A lysine on a helix, with an arginine beside it and another a turn away, marks a positively charged site on the DUF2188 domain-containing protein of Methylocella silvestris. The binder is an antibody Fv. All structures and binding outcomes here come from a model, and none has been measured.

Target sequence, possibly one domain of the protein: MPLYTFEVFDGEGAISRCVRNLPNRKAALRYAELLKVELAHRPGVEITVLNAEGAVVAQIERASPRAPRDAPRPDG

Starting design: VH: EVQLVESGPGLVKPSETLSLTCTVSRFSISRHIWTWIRQPPGKGLEWIGGISSSGSTKYSSWAKSRVTISVDTSKNQFSLKLSSVTAADTAVYYCARSRGESWTDSGFMELWGQGTLVTVSS VL: DIQMTQSPSSLSASVGDRVTITCQSIKSKSSVFVGWYQQKPGKAPKLLIYEDDNLQSGVPSRFSGSGSGTDFTLTISSLQPEDFATYYCAGEDLLTDVITFGQGTKVEIK

Computed backbone of the complex, before any changes:
Amino acid sequence: MPLYTFEVFDGEGAISRCVRNLPNRKAALRYAELLKVELAHRPGVEITVLNAEGAVVAQIERASPRAPRDAPRPDG
Amino acid sequence: EVQLVESGPGLVKPSETLSLTCTVSRFSISRHIWTWIRQPPGKGLEWIGGISSSGSTKYSSWAKSRVTISVDTSKNQFSLKLSSVTAADTAVYYCARSRGESWTDSGFMELWGQGTLVTVSS
Amino acid sequence: DIQMTQSPSSLSASVGDRVTITCQSIKSKSSVFVGWYQQKPGKAPKLLIYEDDNLQSGVPSRFSGSGSGTDFTLTISSLQPEDFATYYCAGEDLLTDVITFGQGTKVEIK
Repeated sequence: MPLYTFEVFDGEGAISRCVRNLPNRKAALRYAELLKVELAHRPGVEITVLNAEGAVVAQIERASPRAPRDAPRPDG
Repeated sequence: EVQLVESGPGLVKPSETLSLTCTVSRFSISRHIWTWIRQPPGKGLEWIGGISSSGSTKYSSWAKSRVTISVDTSKNQFSLKLSSVTAADTAVYYCARSRGESWTDSGFMELWGQGTLVTVSS
Repeated sequence: DIQMTQSPSSLSASVGDRVTITCQSIKSKSSVFVGWYQQKPGKAPKLLIYEDDNLQSGVPSRFSGSGSGTDFTLTISSLQPEDFATYYCAGEDLLTDVITFGQGTKVEIK
């Protein structure tokens, strides 16, 4: 089973890091979604999923900020 | 060569139950997810649900109240029952096999039956 | 269930054209994987791309998938006569395993 690393960030740095043996990319992303649900009480959390080679294979978005990052604000 | 063939009545009366069977040849139903999809004439595809060989099912939200998918591993078949049909249930019904070997893997459908038209009419 | 919004609903193109079709997931609280299907009249759909960007075995390399998050694209780099068909995206909800199709894009001869 491949190894996947899950790095949890709160915008200031890594909050936690864990490693799991999971059969495929879908299983790794599903595990990351479950971590996001468990961390729902912490706004701004991001999860980065890395494969055994250290390459990023997914990034699970943090809770939405008040101002959209890439969208213009017509009223401010 | 793996084959999936849909069978069942082509005409169903309103309020009755639509019942279809998919027979799988040259491959054991003991692995993969076995899926039903439909397509109303001239319209798009609609995923109904799927089943593992252990009987674990998942359904689209509209299907949960009306649909039962079951598997018979001894016959290498899986089936669809859709209750209380109306004209809106007229469609070509497809059975399919997932690319992944379980719910923990890809659910995208890589092998498809030819489809069977079911008409709901008085 | 997630919703997949596909664009355009139809397009006209010539052989050799680069064709792009887009799909957007909405109303989803979870990540999705996207697959792409081709369907010709009277035939079952054929899987082209799975898990966003993986080419299904036996599918020509002129087909490619890209995108992430909520925005996904199918590209045909040089349209061939056999590529005139209807294309569907499908989103797989990674928590529920439920699949939802987009409404389709018909690719026609110009």

Binder residues carry H: for the heavy chain or L: for the light chain, and target residues have no prefix. Numbering runs sequentially along each chain, not by an antibody scheme.

The lysine is K26, and it shares the helical surface with R25, L29, R30 and E33. In the starting design, L:E92 and L:D97 of CDR-L3 form salt bridges with K26, and L:D97 also pairs with R30. CDR-L2 meets R25, while CDR-H3 makes backbone hydrogen bonds around N24, K26 and R30.

The first variant combines L:S30T and L:S31Q in CDR-L1, where L:S30 grazes E33 and L:S31 hydrogen bonds to it through both backbone and side chain. Predicted binding is about the same, and the starting design stays. The threonine still only grazes E33. The glutamine keeps the backbone bond and rests against E33 and I60, perhaps making up for the lost side-chain bond.

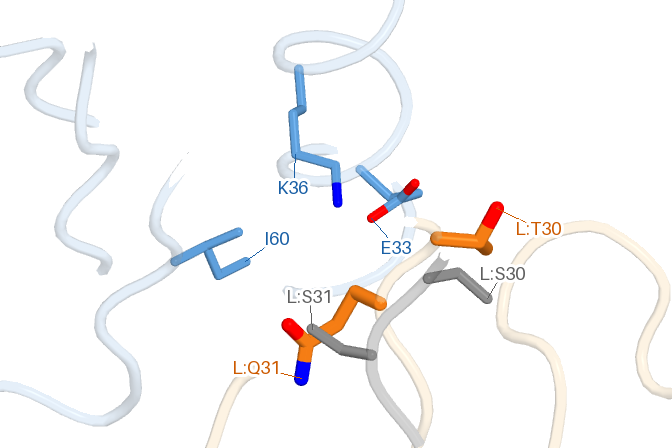
L:S30T and L:S31Q near E33, K36 and I60, with old side chains gray, new ones orange and target residues blue. These views use one predicted model apiece and draw its polar contacts as dashes; the description keeps to bonds found in a majority of the models.

Next, L:S30T is paired with H:T104D in CDR-H3, where the threonine makes a backbone hydrogen bond to N24. The model sees no real difference, so neither mutation is kept. L:T30 sits closer against E33, but H:D104 loses the N24 bond and only brushes K26, R30 and their neighbors, without forming a salt bridge.

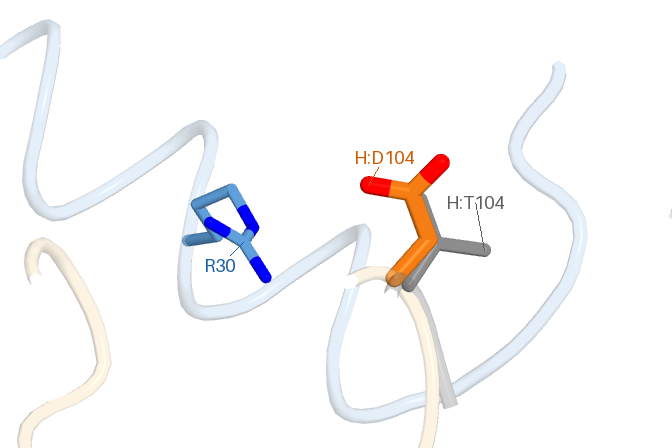
H:T104D beside R30.

Another variant brings in H:T104H, L:S31Y, L:F33W and L:L95V. The old residues bond to N24 (H:T104), bond to E33 (L:S31), lie against R25, K26 and L29 (L:F33), and cover E33 and L34 (L:L95). It is about as likely to bind as the start, by the model, and is set aside. The pose shifts: the tyrosine reaches L29, A58 and the backbone of Q59, and the tryptophan meets N24 and K26. The histidine and valine make only faint contact, and L:D53 loses its salt bridge to R25. Gains and losses seem to cancel.

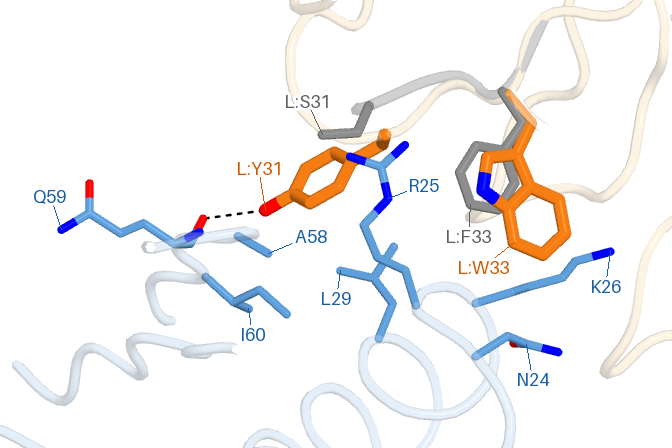
L:S31Y and L:F33W near K26, L29, A58 and Q59, with the old binder laid onto the new pose.

H:T104D is then combined with L:F33M, replacing the threonine at N24 and the CDR-L1 ring against R25, K26 and L29. This pair is predicted to bind better and becomes the best design so far. Here H:D104 keeps the backbone bond to N24 and adds a salt bridge with R30. The methionine lies against K26 and L29, and L:E51 replaces L:D53 as a partner of R25. A flexible side chain may let the charged groups settle more favorably, but neither mutation is tested alone.

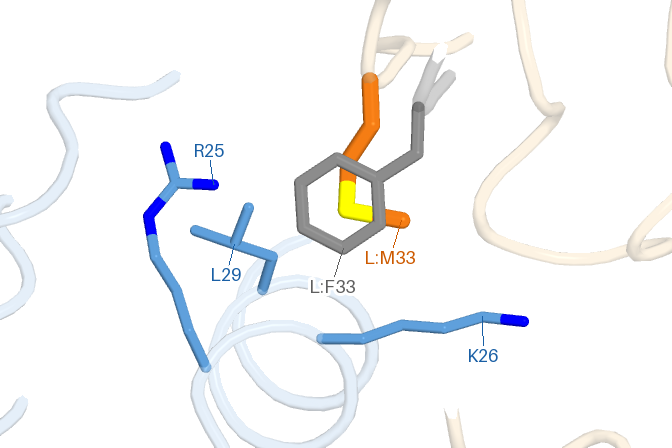
L:F33M with R25, K26 and L29.

On this new background come H:I29S, L:K29R, L:S30G and L:S31R. H:I29, in CDR-H1, has no lasting target contact. L:K29 makes a backbone bond to K36, L:S30 skims E33 and K36, and L:S31 bonds to E33. The set is predicted to destabilize the complex and is dropped. The model cannot place this binder reliably. An added positive charge near a basic surface could be responsible, as could a looser loop.

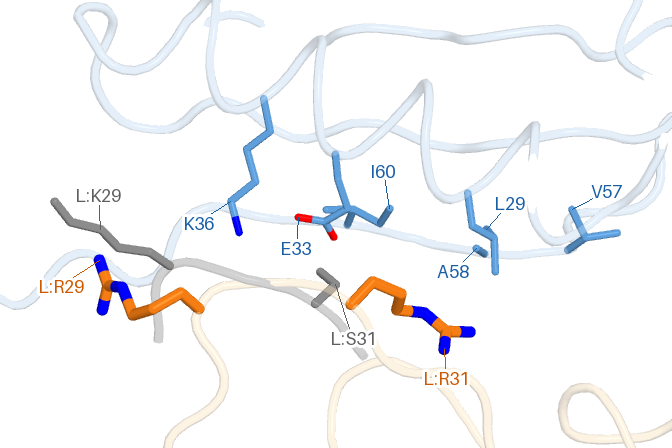
L:S31R and L:K29R near L29, E33, K36 and I60.

L:K29R also appears with L:S28L, L:S31G and L:L95A. L:S28 makes no regular contact, L:K29 and L:S31 bond to K36 and E33, and L:L95 covers E33 and L34. Predicted binding holds roughly level, and the best design so far stands. The glycine just brushes E33, the other new residues have no lasting contact, and L:L94 gains contact with K26. Since so much is shed at little cost, this edge of the interface appears to be secondary.

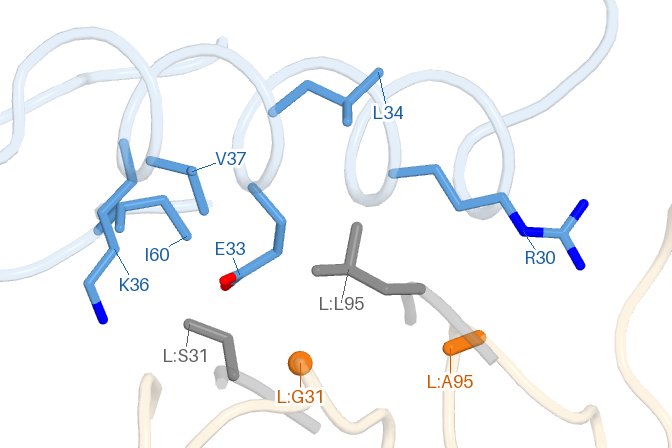
L:S31G and L:L95A near E33, L34 and I60.

H:D105E lengthens a CDR-H3 acid that makes a backbone hydrogen bond to K26. The mutation is predicted to stabilize the complex and is carried forward. The glutamate keeps the same bond, L:S68 comes against A58, and H:W103 loses its backbone bond to R30. These contacts do not explain the gain, though a longer acid might sit more comfortably near the lysine.

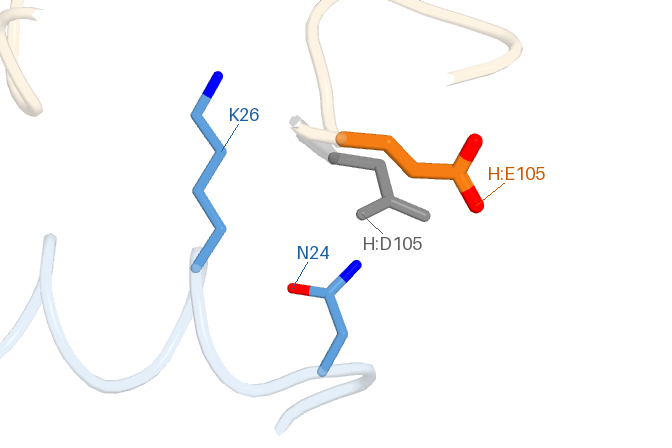
H:D105E with N24 and K26.

L:S31Q is now tried alone, on a serine that bonds to E33 and touches I60. The variant is far less likely to bind, by the model, and is discarded. No dependable pose emerges. Glutamine was tolerated alongside L:S30T in the starting design, so its effect seems to depend on the surroundings, which may now leave it less room.

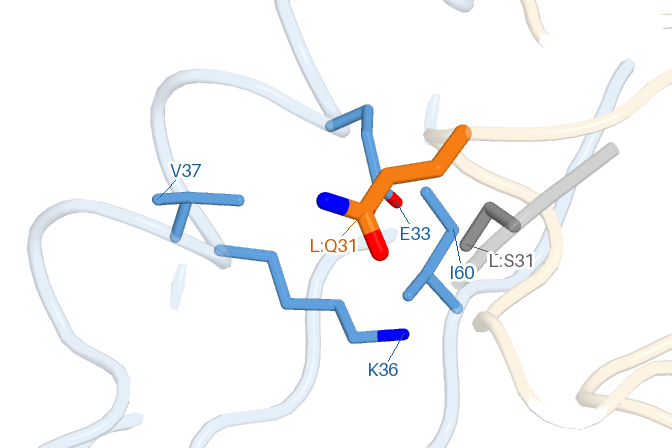
L:S31Q near E33, K36 and I60, with the variant laid onto the earlier design's pose.

One position earlier, L:S30D puts an acid in place of a serine in light contact with E33 and K36. Predicted binding is much worse, and the serine stays. The model finds no convincing arrangement of the complex. Repulsion from E33 is a plausible cause, since neutral threonine has been tolerated here.

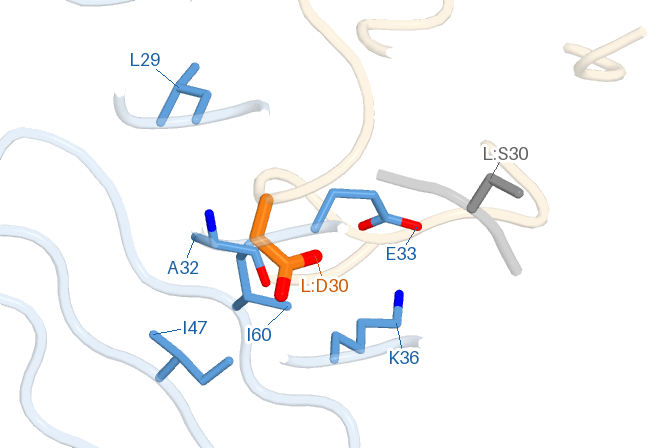
L:S30D near E33, K36 and I60, with the variant laid onto the earlier design's pose.

The next variant joins H:R99E, L:S30T, L:D52E and L:L94Y. H:R99 has no regular target contact, L:S30 skims E33 and K36, and L:D52 pairs with R25. L:L94, in CDR-L3, touches L29 and E33 and makes a backbone bond to R30. The combination is predicted to bind better, and all its mutations enter the best design so far.

The tyrosine spreads across K26, L29, R30 and E33, keeping the R30 bond and adding a hydrogen bond to E33. L:E52 retains the R25 salt bridge, and L:T30 grazes E33 and E61. H:W103 regains its bond to R30, while L:K29 and L:S31 lose theirs to K36 and E33. H:E99 makes no lasting contact, though its charge may suit the basic site. The tyrosine is an appealing explanation, but this variant cannot assign the credit.

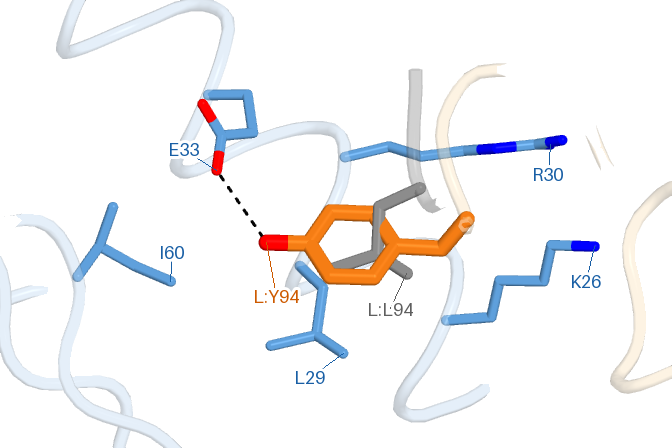
L:L94Y with K26, L29, R30 and E33.

L:D97E extends the CDR-L3 aspartate that bridges K26 and R30. The model expects a less stable complex, so the aspartate remains. Glutamate keeps both salt bridges, but the pose shifts. Although L:L95 gains a backbone bond to R30, both H:W103 and H:D104 lose their links to that arginine. The extra length probably disturbs how the two chains share R30.

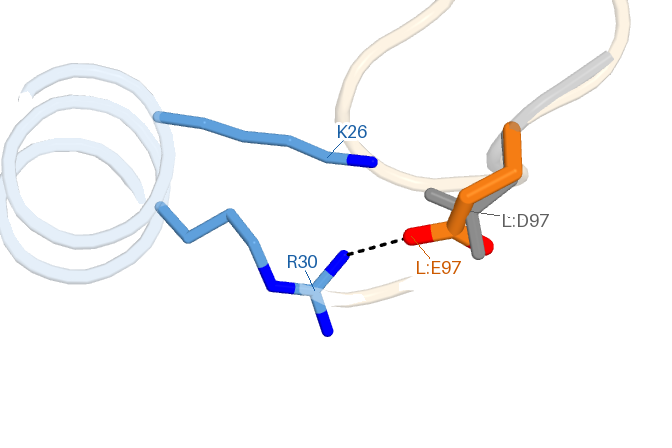
L:D97E with K26 and R30, with the old binder laid onto the new pose.

L:Y94S removes the ring spanning K26, L29, R30 and E33. This variant is predicted to bind worse and is not kept. Serine holds only the L29 contact and the backbone bond to R30. L:S31 recovers its bonds to E33, while L:E51 loses R25. The result suggests that the broad tyrosine side chain matters beyond the backbone bond.

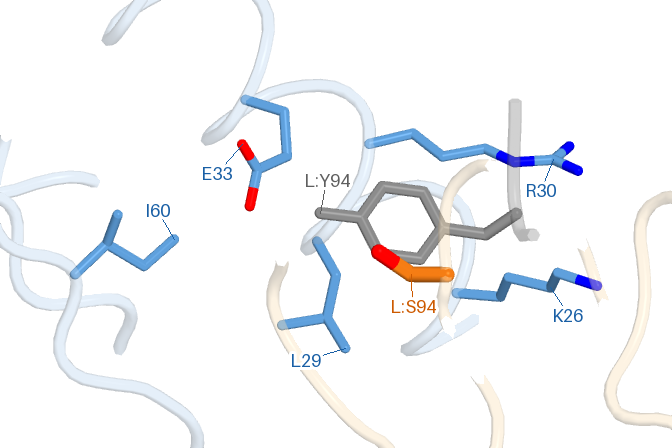
L:Y94S with K26, L29, R30 and E33.

L:T30N changes a residue that only grazes E33 and E61. The prediction hardly moves, and the threonine stays. Asparagine just brushes E33. It is close to aspartate in shape but uncharged, which supports charge as the trouble with L:S30D, although the backgrounds differ.

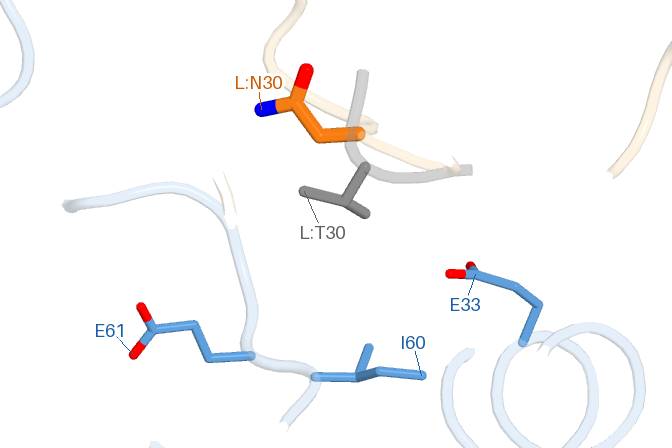
L:T30N near E33, I60 and E61.

H:W103Y and L:E51K are made together. The tryptophan makes backbone bonds to K26 and R30, and the CDR-L2 glutamate forms a salt bridge with R25. The pair is predicted to destabilize the complex severely and is rejected. No reliable pose remains. A lysine facing R25 would likely turn attraction into repulsion, but the smaller ring in CDR-H3 may also contribute.

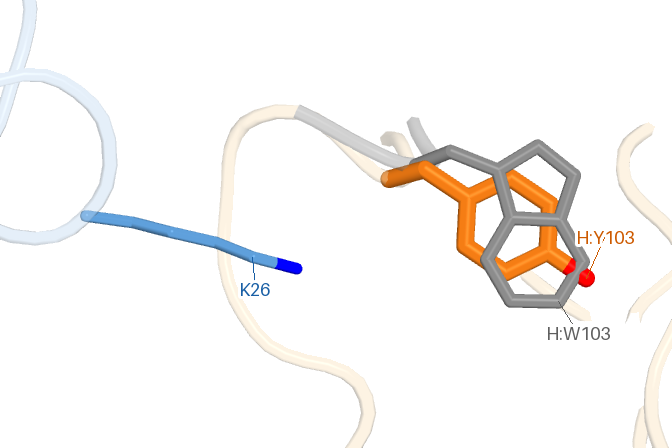
H:W103Y beside K26.

L:Y94D replaces the tyrosine that covers K26, L29 and R30 and bonds to E33. By the model, binding becomes far less likely, and the tyrosine is retained. The binder cannot be positioned with confidence. Like serine, aspartate is too short to cover this surface, and it probably also brings an unwelcome charge next to L29 and E33.

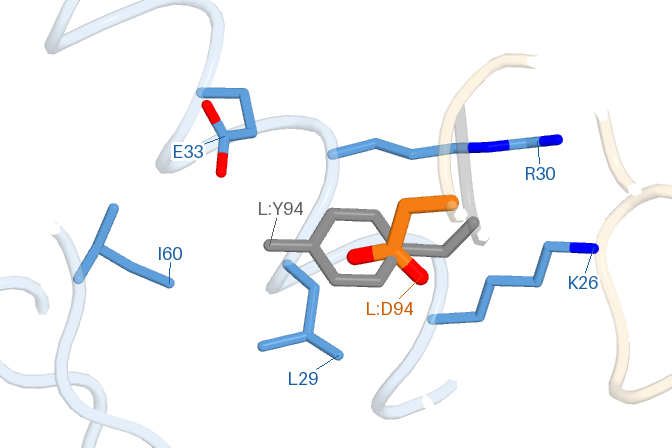
L:Y94D near K26, L29, R30 and E33, with the variant laid onto the earlier design's pose.

The best design overall carries H:R99E, H:T104D, H:D105E, L:S30T, L:F33M, L:D52E and L:L94Y. It is predicted to bind far better than the start, with moderate confidence in the modelled interface.

Final design: VH: EVQLVESGPGLVKPSETLSLTCTVSRFSISRHIWTWIRQPPGKGLEWIGGISSSGSTKYSSWAKSRVTISVDTSKNQFSLKLSSVTAADTAVYYCARSEGESWDESGFMELWGQGTLVTVSS VL: DIQMTQSPSSLSASVGDRVTITCQSIKSKTSVMVGWYQQKPGKAPKLLIYEEDNLQSGVPSRFSGSGSGTDFTLTISSLQPEDFATYYCAGEDYLTDVITFGQGTKVEIK

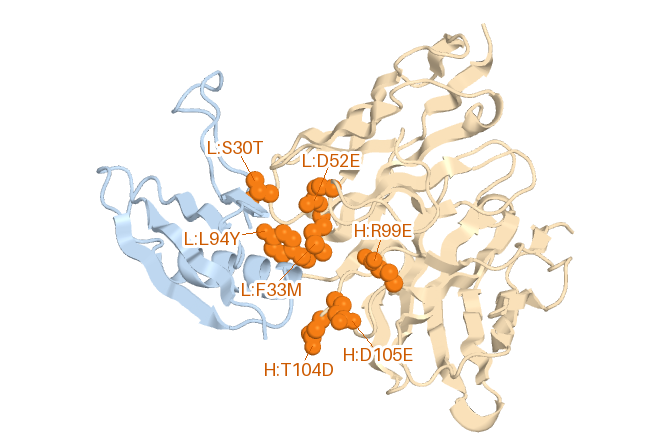
The whole final complex, with the target pale blue, the binder pale orange and side chains that differ from the start as orange spheres.

For this target, the predictions favor well-placed acids around the basic residues: L:E51 and L:E52 at R25, L:E92 and L:D97 at K26, and L:D97 and H:D104 at R30. Length matters, with aspartate preferred at L:97 and glutamate at H:105. They also favor a large ring with a hydrogen-bonding tip at L:94, as tyrosine offers. The best design has methionine at L:33 against K26 and L29 and keeps H:W103 with its backbone bonds, though neither is tested alone. Small neutral residues are the safer choice at L:30 and L:31. The predictions argue against acids close to E33, against shrinking L:94 and, less directly, against positive charge facing R25.